Side-chain edits in a minibinder against a sigma-70 region 4 protein

The starting design was an 82-residue helical minibinder, modelled against an RNA polymerase sigma-70 region 4 domain-containing protein from Bacillaceae. All structures and binding effects described here were computed, not measured.

Target sequence: MLDTFILYNDLCLEIEILKEQLNLAESEREQWWMGGRLFHTVPMDNAAERFDRLSNKIERVEALLKKKEETKRRVESLMNNYEELPRKIAYLRFVQGRSLKEIASELNYSHQYVRKVMSQMKRAM

Starting design: QSPKERQVEILLEGLDMARTQAAKAKRVAPHNTPEVEGLERMIDRNEYILRTDPNISKKTMVSIGKQIAGLILSLIPMIKNA

This is the structural model for those sequences.
Amino acid sequence: MLDTFILYNDLCLEIEILKEQLNLAESEREQWWMGGRLFHTVPMDNAAERFDRLSNKIERVEALLKKKEETKRRVESLMNNYEELPRKIAYLRFVQGRSLKEIASELNYSHQYVRKVMSQMKRAM
Amino acid sequence: QSPKERQVEILLEGLDMARTQAAKAKRVAPHNTPEVEGLERMIDRNEYILRTDPNISKKTMVSIGKQIAGLILSLIPMIKNA
């Protein structure tokens, strides 16, 4: 179950990288179109080929991004149903913005105990 | 203080906690440094968004909160198992 949070962070990083790759590829593809800065640096047939290659890359990156985002939603569903106490406290605190007192009341623990668990997470114990 | 401002403060506290853990992980388990540096780039990106986007959406704040929970829980075993 700890591996679910590791998987989630890896997935978020991969999604952000793919989004940047997509933005860069789309921007570069526009530079090979007739009004683009790079269009006139090569013969027209070569510019068209570069445009087409970037279009294929964009399509592949978009497909990967869609699949990764679907997987991210599935992992989020699993994390929401996870019952391990430190993970549940972290979710209620950082996702839902609840105070430690509110978290204790909802989970039926003492406020002191919830603070202890949060402190243990902070110190990596 | 608005609910949005309070949530941003909570998220910034979580990112600071994760950054402290990342520094510990690199010190105690230096072979993990490339992986931990990837996590630090996530922390930096999210902090930048929180500090510079006055119109940050609830959807974005929820996403950052999930990333923080995952960061803290990913970093703990790197430190404990070193």
């Amino acid at each position: 179950m700890l591996d679910t949070f590791i998987l989630y962070n890896d997935l978020c990083l991969e999604i952000e990288i793919l989004k940047e790759q997509l933005n860069l590829a789309e921007s570069e593809r526009e530079q090979w179109w007739m009004g683009g800065r790079l269009f006139h640096t090569v013969p027209m047939d070569n510019a068209a080929e570069r445009f087409d290659r970037l279009s294929n890359k964009i399509e592949r990156v978009e497909a990967l991004l869609k699949k990764k985002e679907e997987t991210k939603r599935r992992v989020e569903s699993l994390m929401n149903n996870y019952e391990e106490l430190p993970r549940k406290i972290a979710y209620l605190r950082f996702v839902q913005g609840r105070s430690l007192k509110e978290i204790a009341s909802e989970l039926n623990y003492s406020h002191q105990y919830v603070r202890k668990v949060m402190s243990q997470m902070k110190r990596a114990m | 203080q608005s609910p949005k401002e309070r949530q941003v403060e909570i998220l910034l506290e979580g990112l600071d906690m994760a950054r402290t853990q990342a520094a510990k992980a690199k010190r105690v388990a230096p072979h993990n440094t490339p992986e931990v540096e990837g996590l630090e780039r996530m922390i930096d990106r999210n902090e930048y968004i929180l500090r510079t986007d006055p119109n940050i959406s609830k959807k974005t704040m929820v996403s950052i909160g999930k990333q923080i929970a995952g960061l803290i829980l990913s970093l703990i075993p790197m430190i404990k198992n070193a």

The binder rested mainly on its first and third helices. Its Ile10, Ile68 and Ile72 gathered around target Phe94, its Glu13 formed a salt bridge with target Arg93, and its Met17 and Ile76 lay against the target's C-terminal stretch.

1. The first candidate carried Met17Trp in helix 1, where methionine had packed against target Met118, Met121 and Lys122. The modelled interface deteriorated, and the start remained the working design. No reliable pose emerged; perhaps the rigid indole could not fit where a flexible chain had.

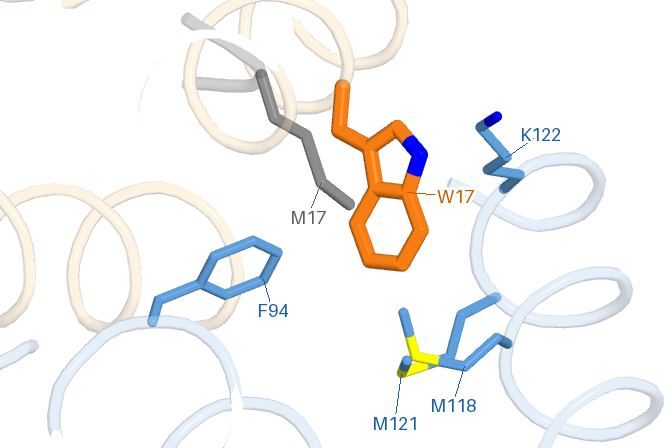
Met17Trp beside target Phe94, Met118, Met121 and Lys122, with the old side chain gray, the new one orange and target residues blue. Throughout, dashed lines are the polar contacts of just the one model drawn; only those that persist from model to model count as bonds in the text.

2. Gln21Asp replaced a helix 1 glutamine that rested on target Ala124. The modelled interface deteriorated, and the binder could not be placed with confidence. Aspartate's shorter reach may have cost that contact.

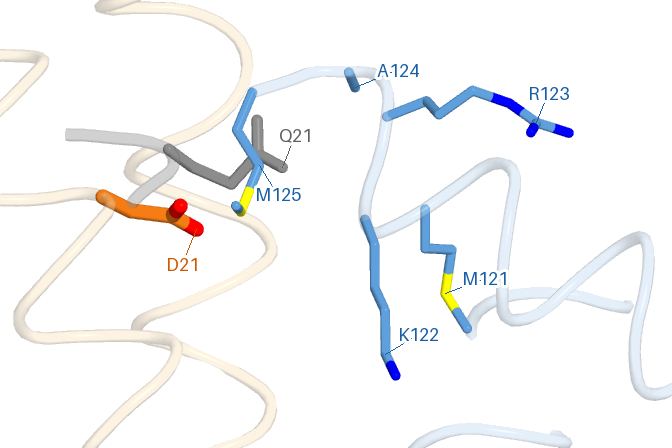
Gln21Asp with target residues Met121 through Met125.

3. Ser63Val altered a helix 3 serine with no consistent target contact. The modelled interface was essentially unchanged, and serine stayed. Valine found no steady partner either, which probably explains the indifference.

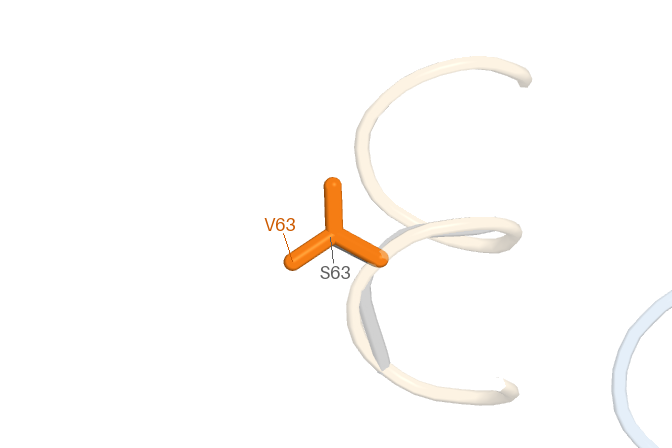
Ser63Val, with the old binder laid onto the new pose and no target residue near enough to draw.

4. Arg6Tyr removed a helix 1 arginine that hydrogen-bonded to the backbone of target Gly97 but sat near the similarly charged target Arg93. This candidate's modelled interface deteriorated. Without a dependable pose the cause was unclear, though a poorly fitting ring might have outweighed any relief from repulsion.

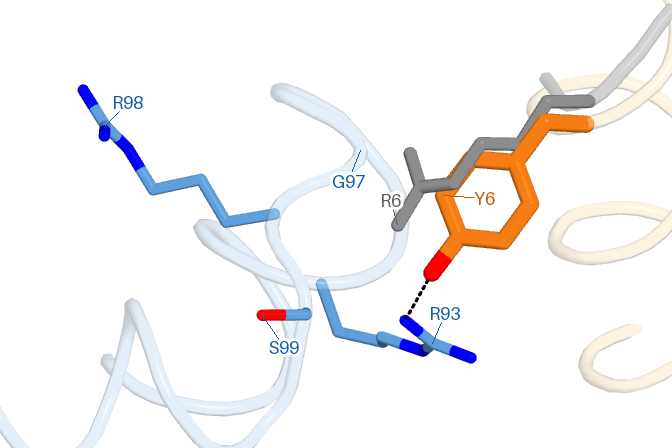
Arg6Tyr near target Arg93, Gly97, Arg98 and Ser99.

5. Gln21Ala cut the glutamine lying against target Ala124 back to a methyl group. The modelled interface deteriorated, leaving the binder's placement uncertain. Since both alanine and aspartate fell short, lost reach or hydrogen-bonding ability seemed likelier than charge alone.

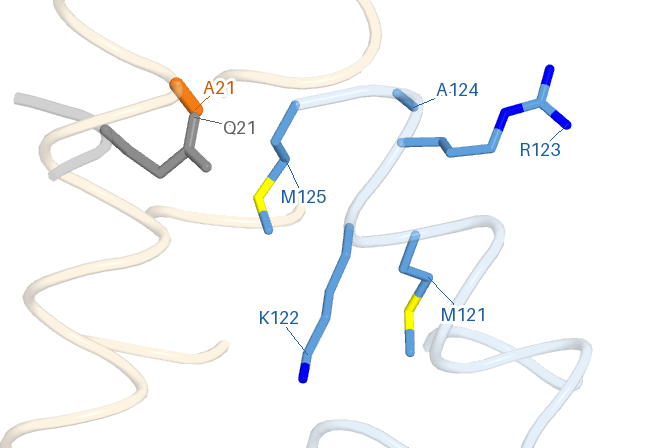
Gln21Ala alongside target Met121 through Met125.

6. Gly65Glu added a charged side chain in helix 3, where glycine had only grazed target Phe94 and Val95. The modelled interface deteriorated here, with no trustworthy pose. There was probably little room for glutamate, and little to offset its charge beside these nonpolar residues.

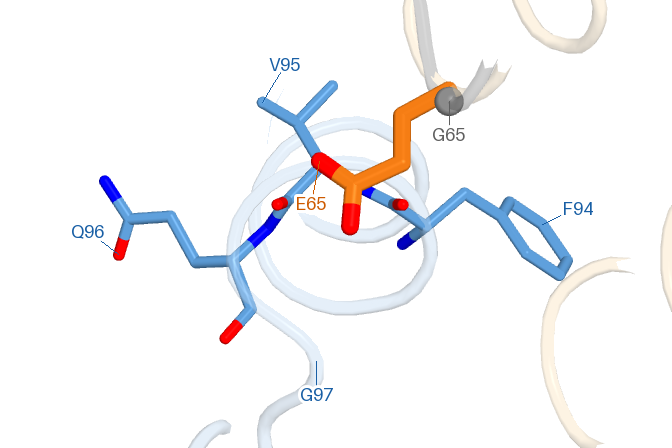
Gly65Glu laid onto the earlier design's pose, with target Phe94 through Gly97.

7. In helix 2, Gly38Trp replaced a glycine in marginal contact with target Leu13. The modelled interface came out about level, so the start was still the working design. The pose shifted and tryptophan merely brushed target Asp10, apparently burying too little surface to help.

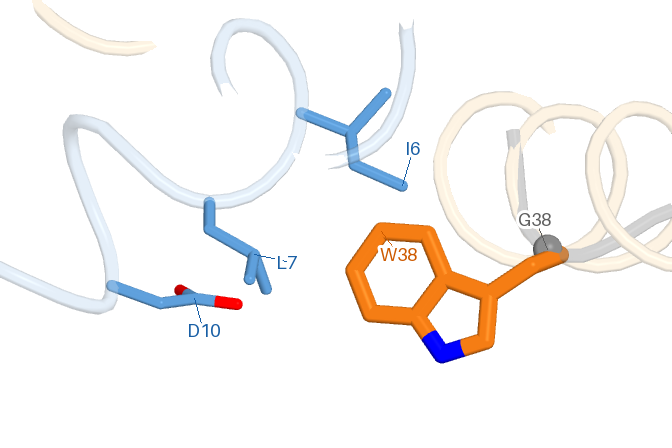
Gly38Trp near target Ile6, Leu7 and Asp10, with the old binder laid onto the new pose.

8. Gln7His changed a helix 1 glutamine that hydrogen-bonded to the backbone of target Phe94. The modelled interface improved, and this candidate became the working design. Histidine kept the bond and also packed against target Gly97, while binder Leu11 reached target Phe94. Binder Arg6 lost both its hydrogen bond and its closeness to target Arg93. The ring plausibly helped by combining a hydrogen-bond donor with a flat packing surface.

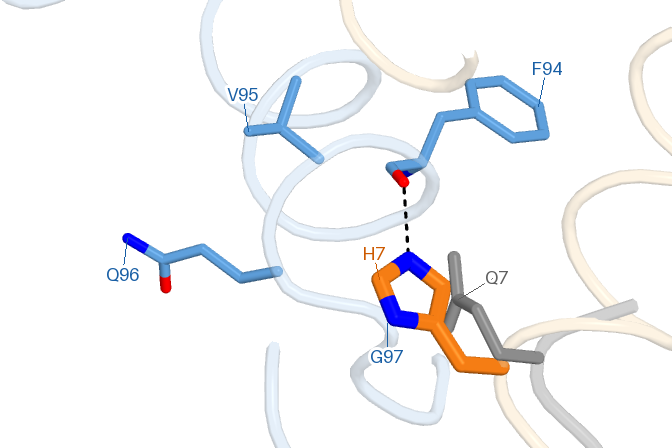
Gln7His with target Phe94, Val95, Gln96 and Gly97.

9. Ala69Val enlarged a helix 3 alanine that sat against target Ala90. The modelled interface improved greatly, and the edit joined His7 in the working design. Valine touched both Ala90 and Phe94 of the target, suggesting that its extra methyl groups filled a hydrophobic gap. Elsewhere, binder Glu35 and Met78 met target Leu2, binder Leu73 traded target Phe5 for Tyr82, and binder Lys66 stopped packing against target Glu76.

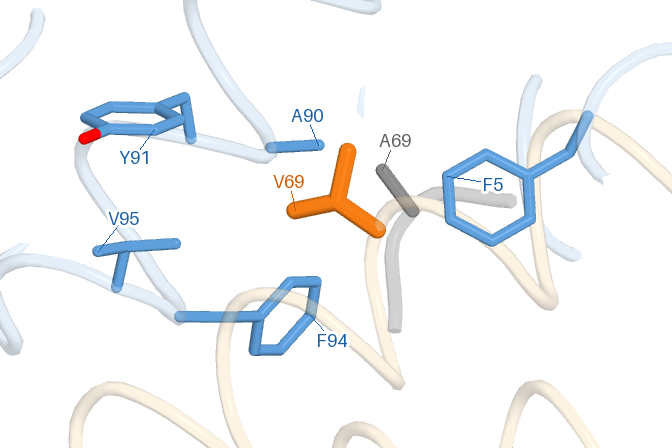
Ala69Val among target Phe5, Ala90, Tyr91, Phe94 and Val95.

10. Lys80Met took the charge off a residue near the end of helix 3, which by then only skimmed target Ala124. The modelled interface deteriorated, so lysine stayed. Methionine made the same faint contact. Binder Met17 gained target Phe94, but binder Glu35 and Met78 lost target Leu2, so the cost may have been indirect.

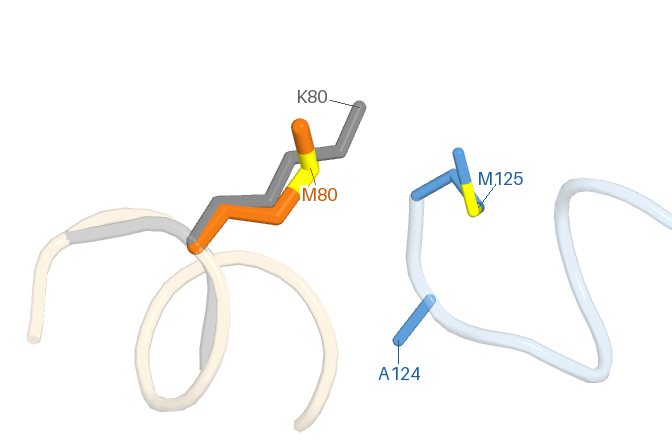
Lys80Met by target Ala124 and Met125, with the old binder superposed on the new pose.

11. Leu73Ile moved the branch point of a helix 3 leucine lying against target Tyr82 and Arg87. The modelled interface held roughly steady, and the edit was not kept. Isoleucine retained only Arg87, and binder Glu35 left target Leu2, losses that seemingly mattered little.

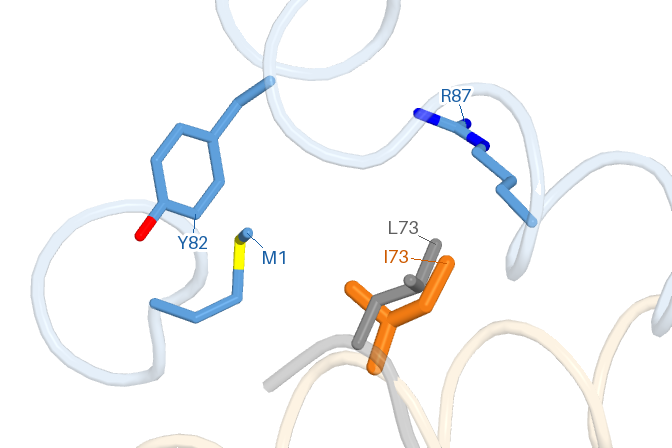
Leu73Ile with target Met1, Tyr82 and Arg87.

12. Ile76Tyr put an aromatic ring in helix 3, where isoleucine had leaned on target Met121. The modelled interface deteriorated sharply. Tyrosine lay against target Ala124 instead, and although binder Met17 gained target Phe94, contacts with target Leu2 and Tyr82 disappeared. The ring was probably too bulky for isoleucine's place.

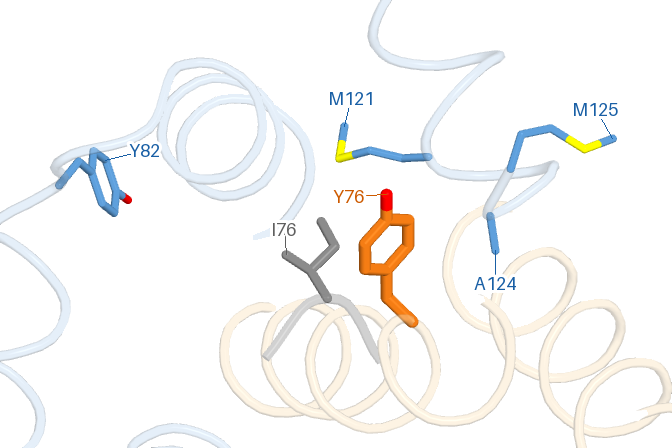
Ile76Tyr amid target Tyr82, Met121, Ala124 and Met125.

13. Ile76Glu swapped that same isoleucine on target Met121 for an acid. A large deterioration of the modelled interface followed, and isoleucine stayed. Glutamate found no lasting contact and the pose shifted: binder Gln67 met target Tyr8 and Cys12, binder Met17 met target Phe94, and packing on target Leu2 and Tyr82 was lost. Taken with tyrosine, this suggested a need for a compact, nonpolar side chain.

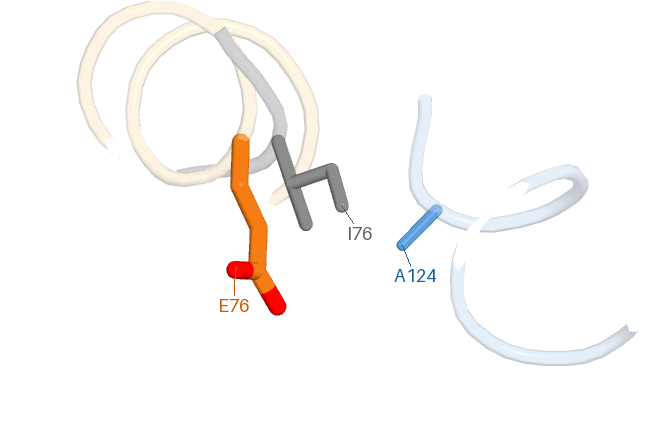
Ile76Glu and target Ala124, with the old binder overlaid on the new pose.

14. Leu73Phe placed a ring where leucine had touched target Tyr82 and Arg87. With it the modelled interface improved, and the working design took up the edit. Phenylalanine spanned target Pro86, Arg87, Ala90 and Met121, while binder Ile76 gave up Met121. The broad nonpolar face likely bridged two target helices better than leucine or isoleucine could.

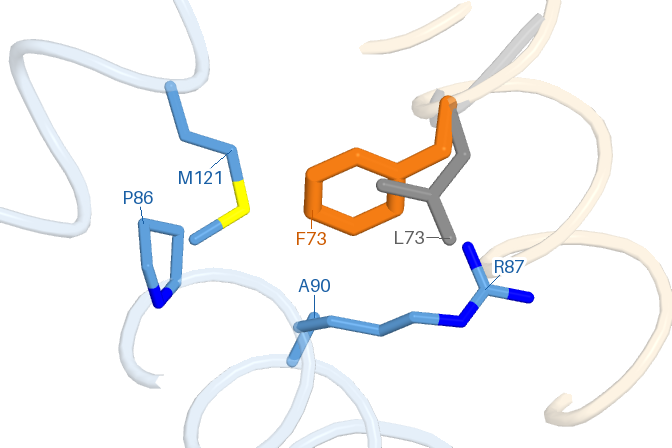
Leu73Phe with target Pro86, Arg87, Ala90 and Met121, the old binder laid onto the new pose.

15. Met17Asp introduced a short acid where methionine lay along target Met121 and Lys122. The modelled interface deteriorated severely, and methionine was retained. Aspartate formed a salt bridge with Lys122 but no longer covered Met121. Binder Gln21 and Lys24 lost hydrogen bonds to the target backbone, and binder Phe73 lost target Ala90. The charge pair and new contacts with target Cys12, Val95 and Gln96 apparently could not compensate.

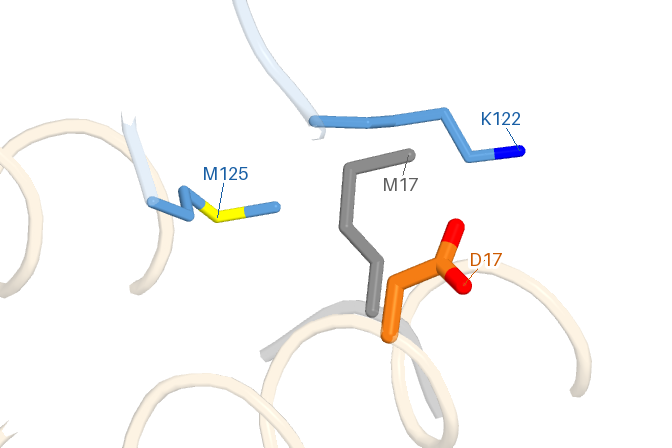
Met17Asp near target Lys122 and Met125, with the old binder superposed on the new pose.

16. Lys58Ala trimmed a helix 3 lysine that only just reached target Gln96. The modelled interface showed no real change, and the working design kept lysine. Alanine had no steady contact, so this position was probably peripheral.

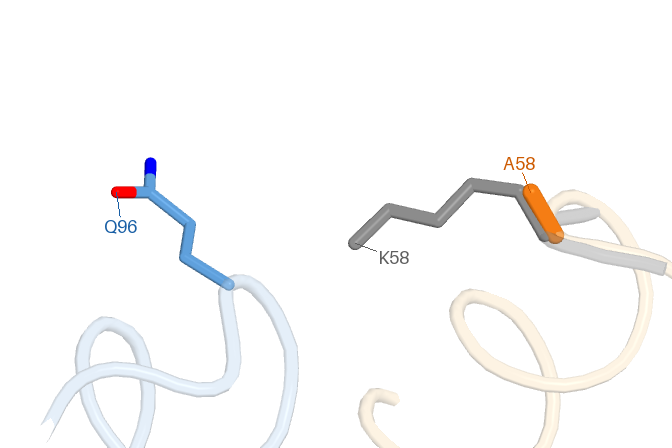
Lys58Ala beside target Gln96.

The best design overall was candidate 14, carrying Gln7His, Ala69Val and Leu73Phe. Its modelled interface was confidently predicted and greatly improved over the start.

Final design: QSPKERHVEILLEGLDMARTQAAKAKRVAPHNTPEVEGLERMIDRNEYILRTDPNISKKTMVSIGKQIVGLIFSLIPMIKNA

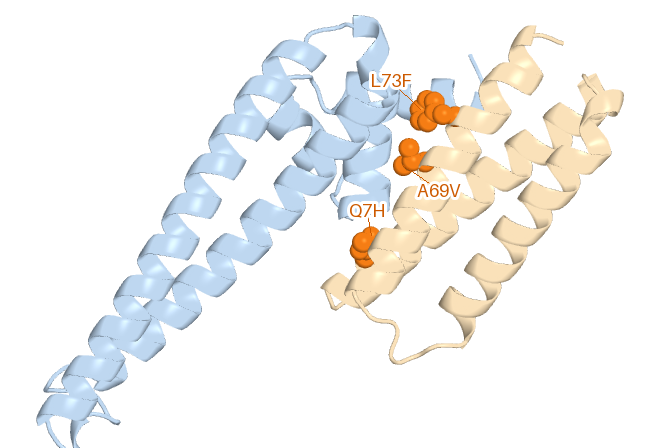
The whole final complex, target pale blue and binder pale orange, with the side chains from Gln7His, Ala69Val and Leu73Phe as orange spheres.

For this target, the predictions favored closely fitted nonpolar packing. Binder Ile10, Leu11, Ile68 and Ile72 surrounded target Phe94. A small branched residue at binder position 69 and an aromatic at 73 covered target Arg87 and Ala90, while flexible Met17 and compact Ile76 met the target's C-terminal stretch. Around that core, binder Glu13 paired with target Arg93, and binder His7, Gln21, Lys24 and Lys80 hydrogen-bonded to the target backbone.

The predictions went against large rings or acids at binder positions 17 and 76, short side chains at 21, glutamate at 65, tyrosine at 6 and methionine at 80. The edits tried at the outlying positions 38, 58 and 63 made little difference.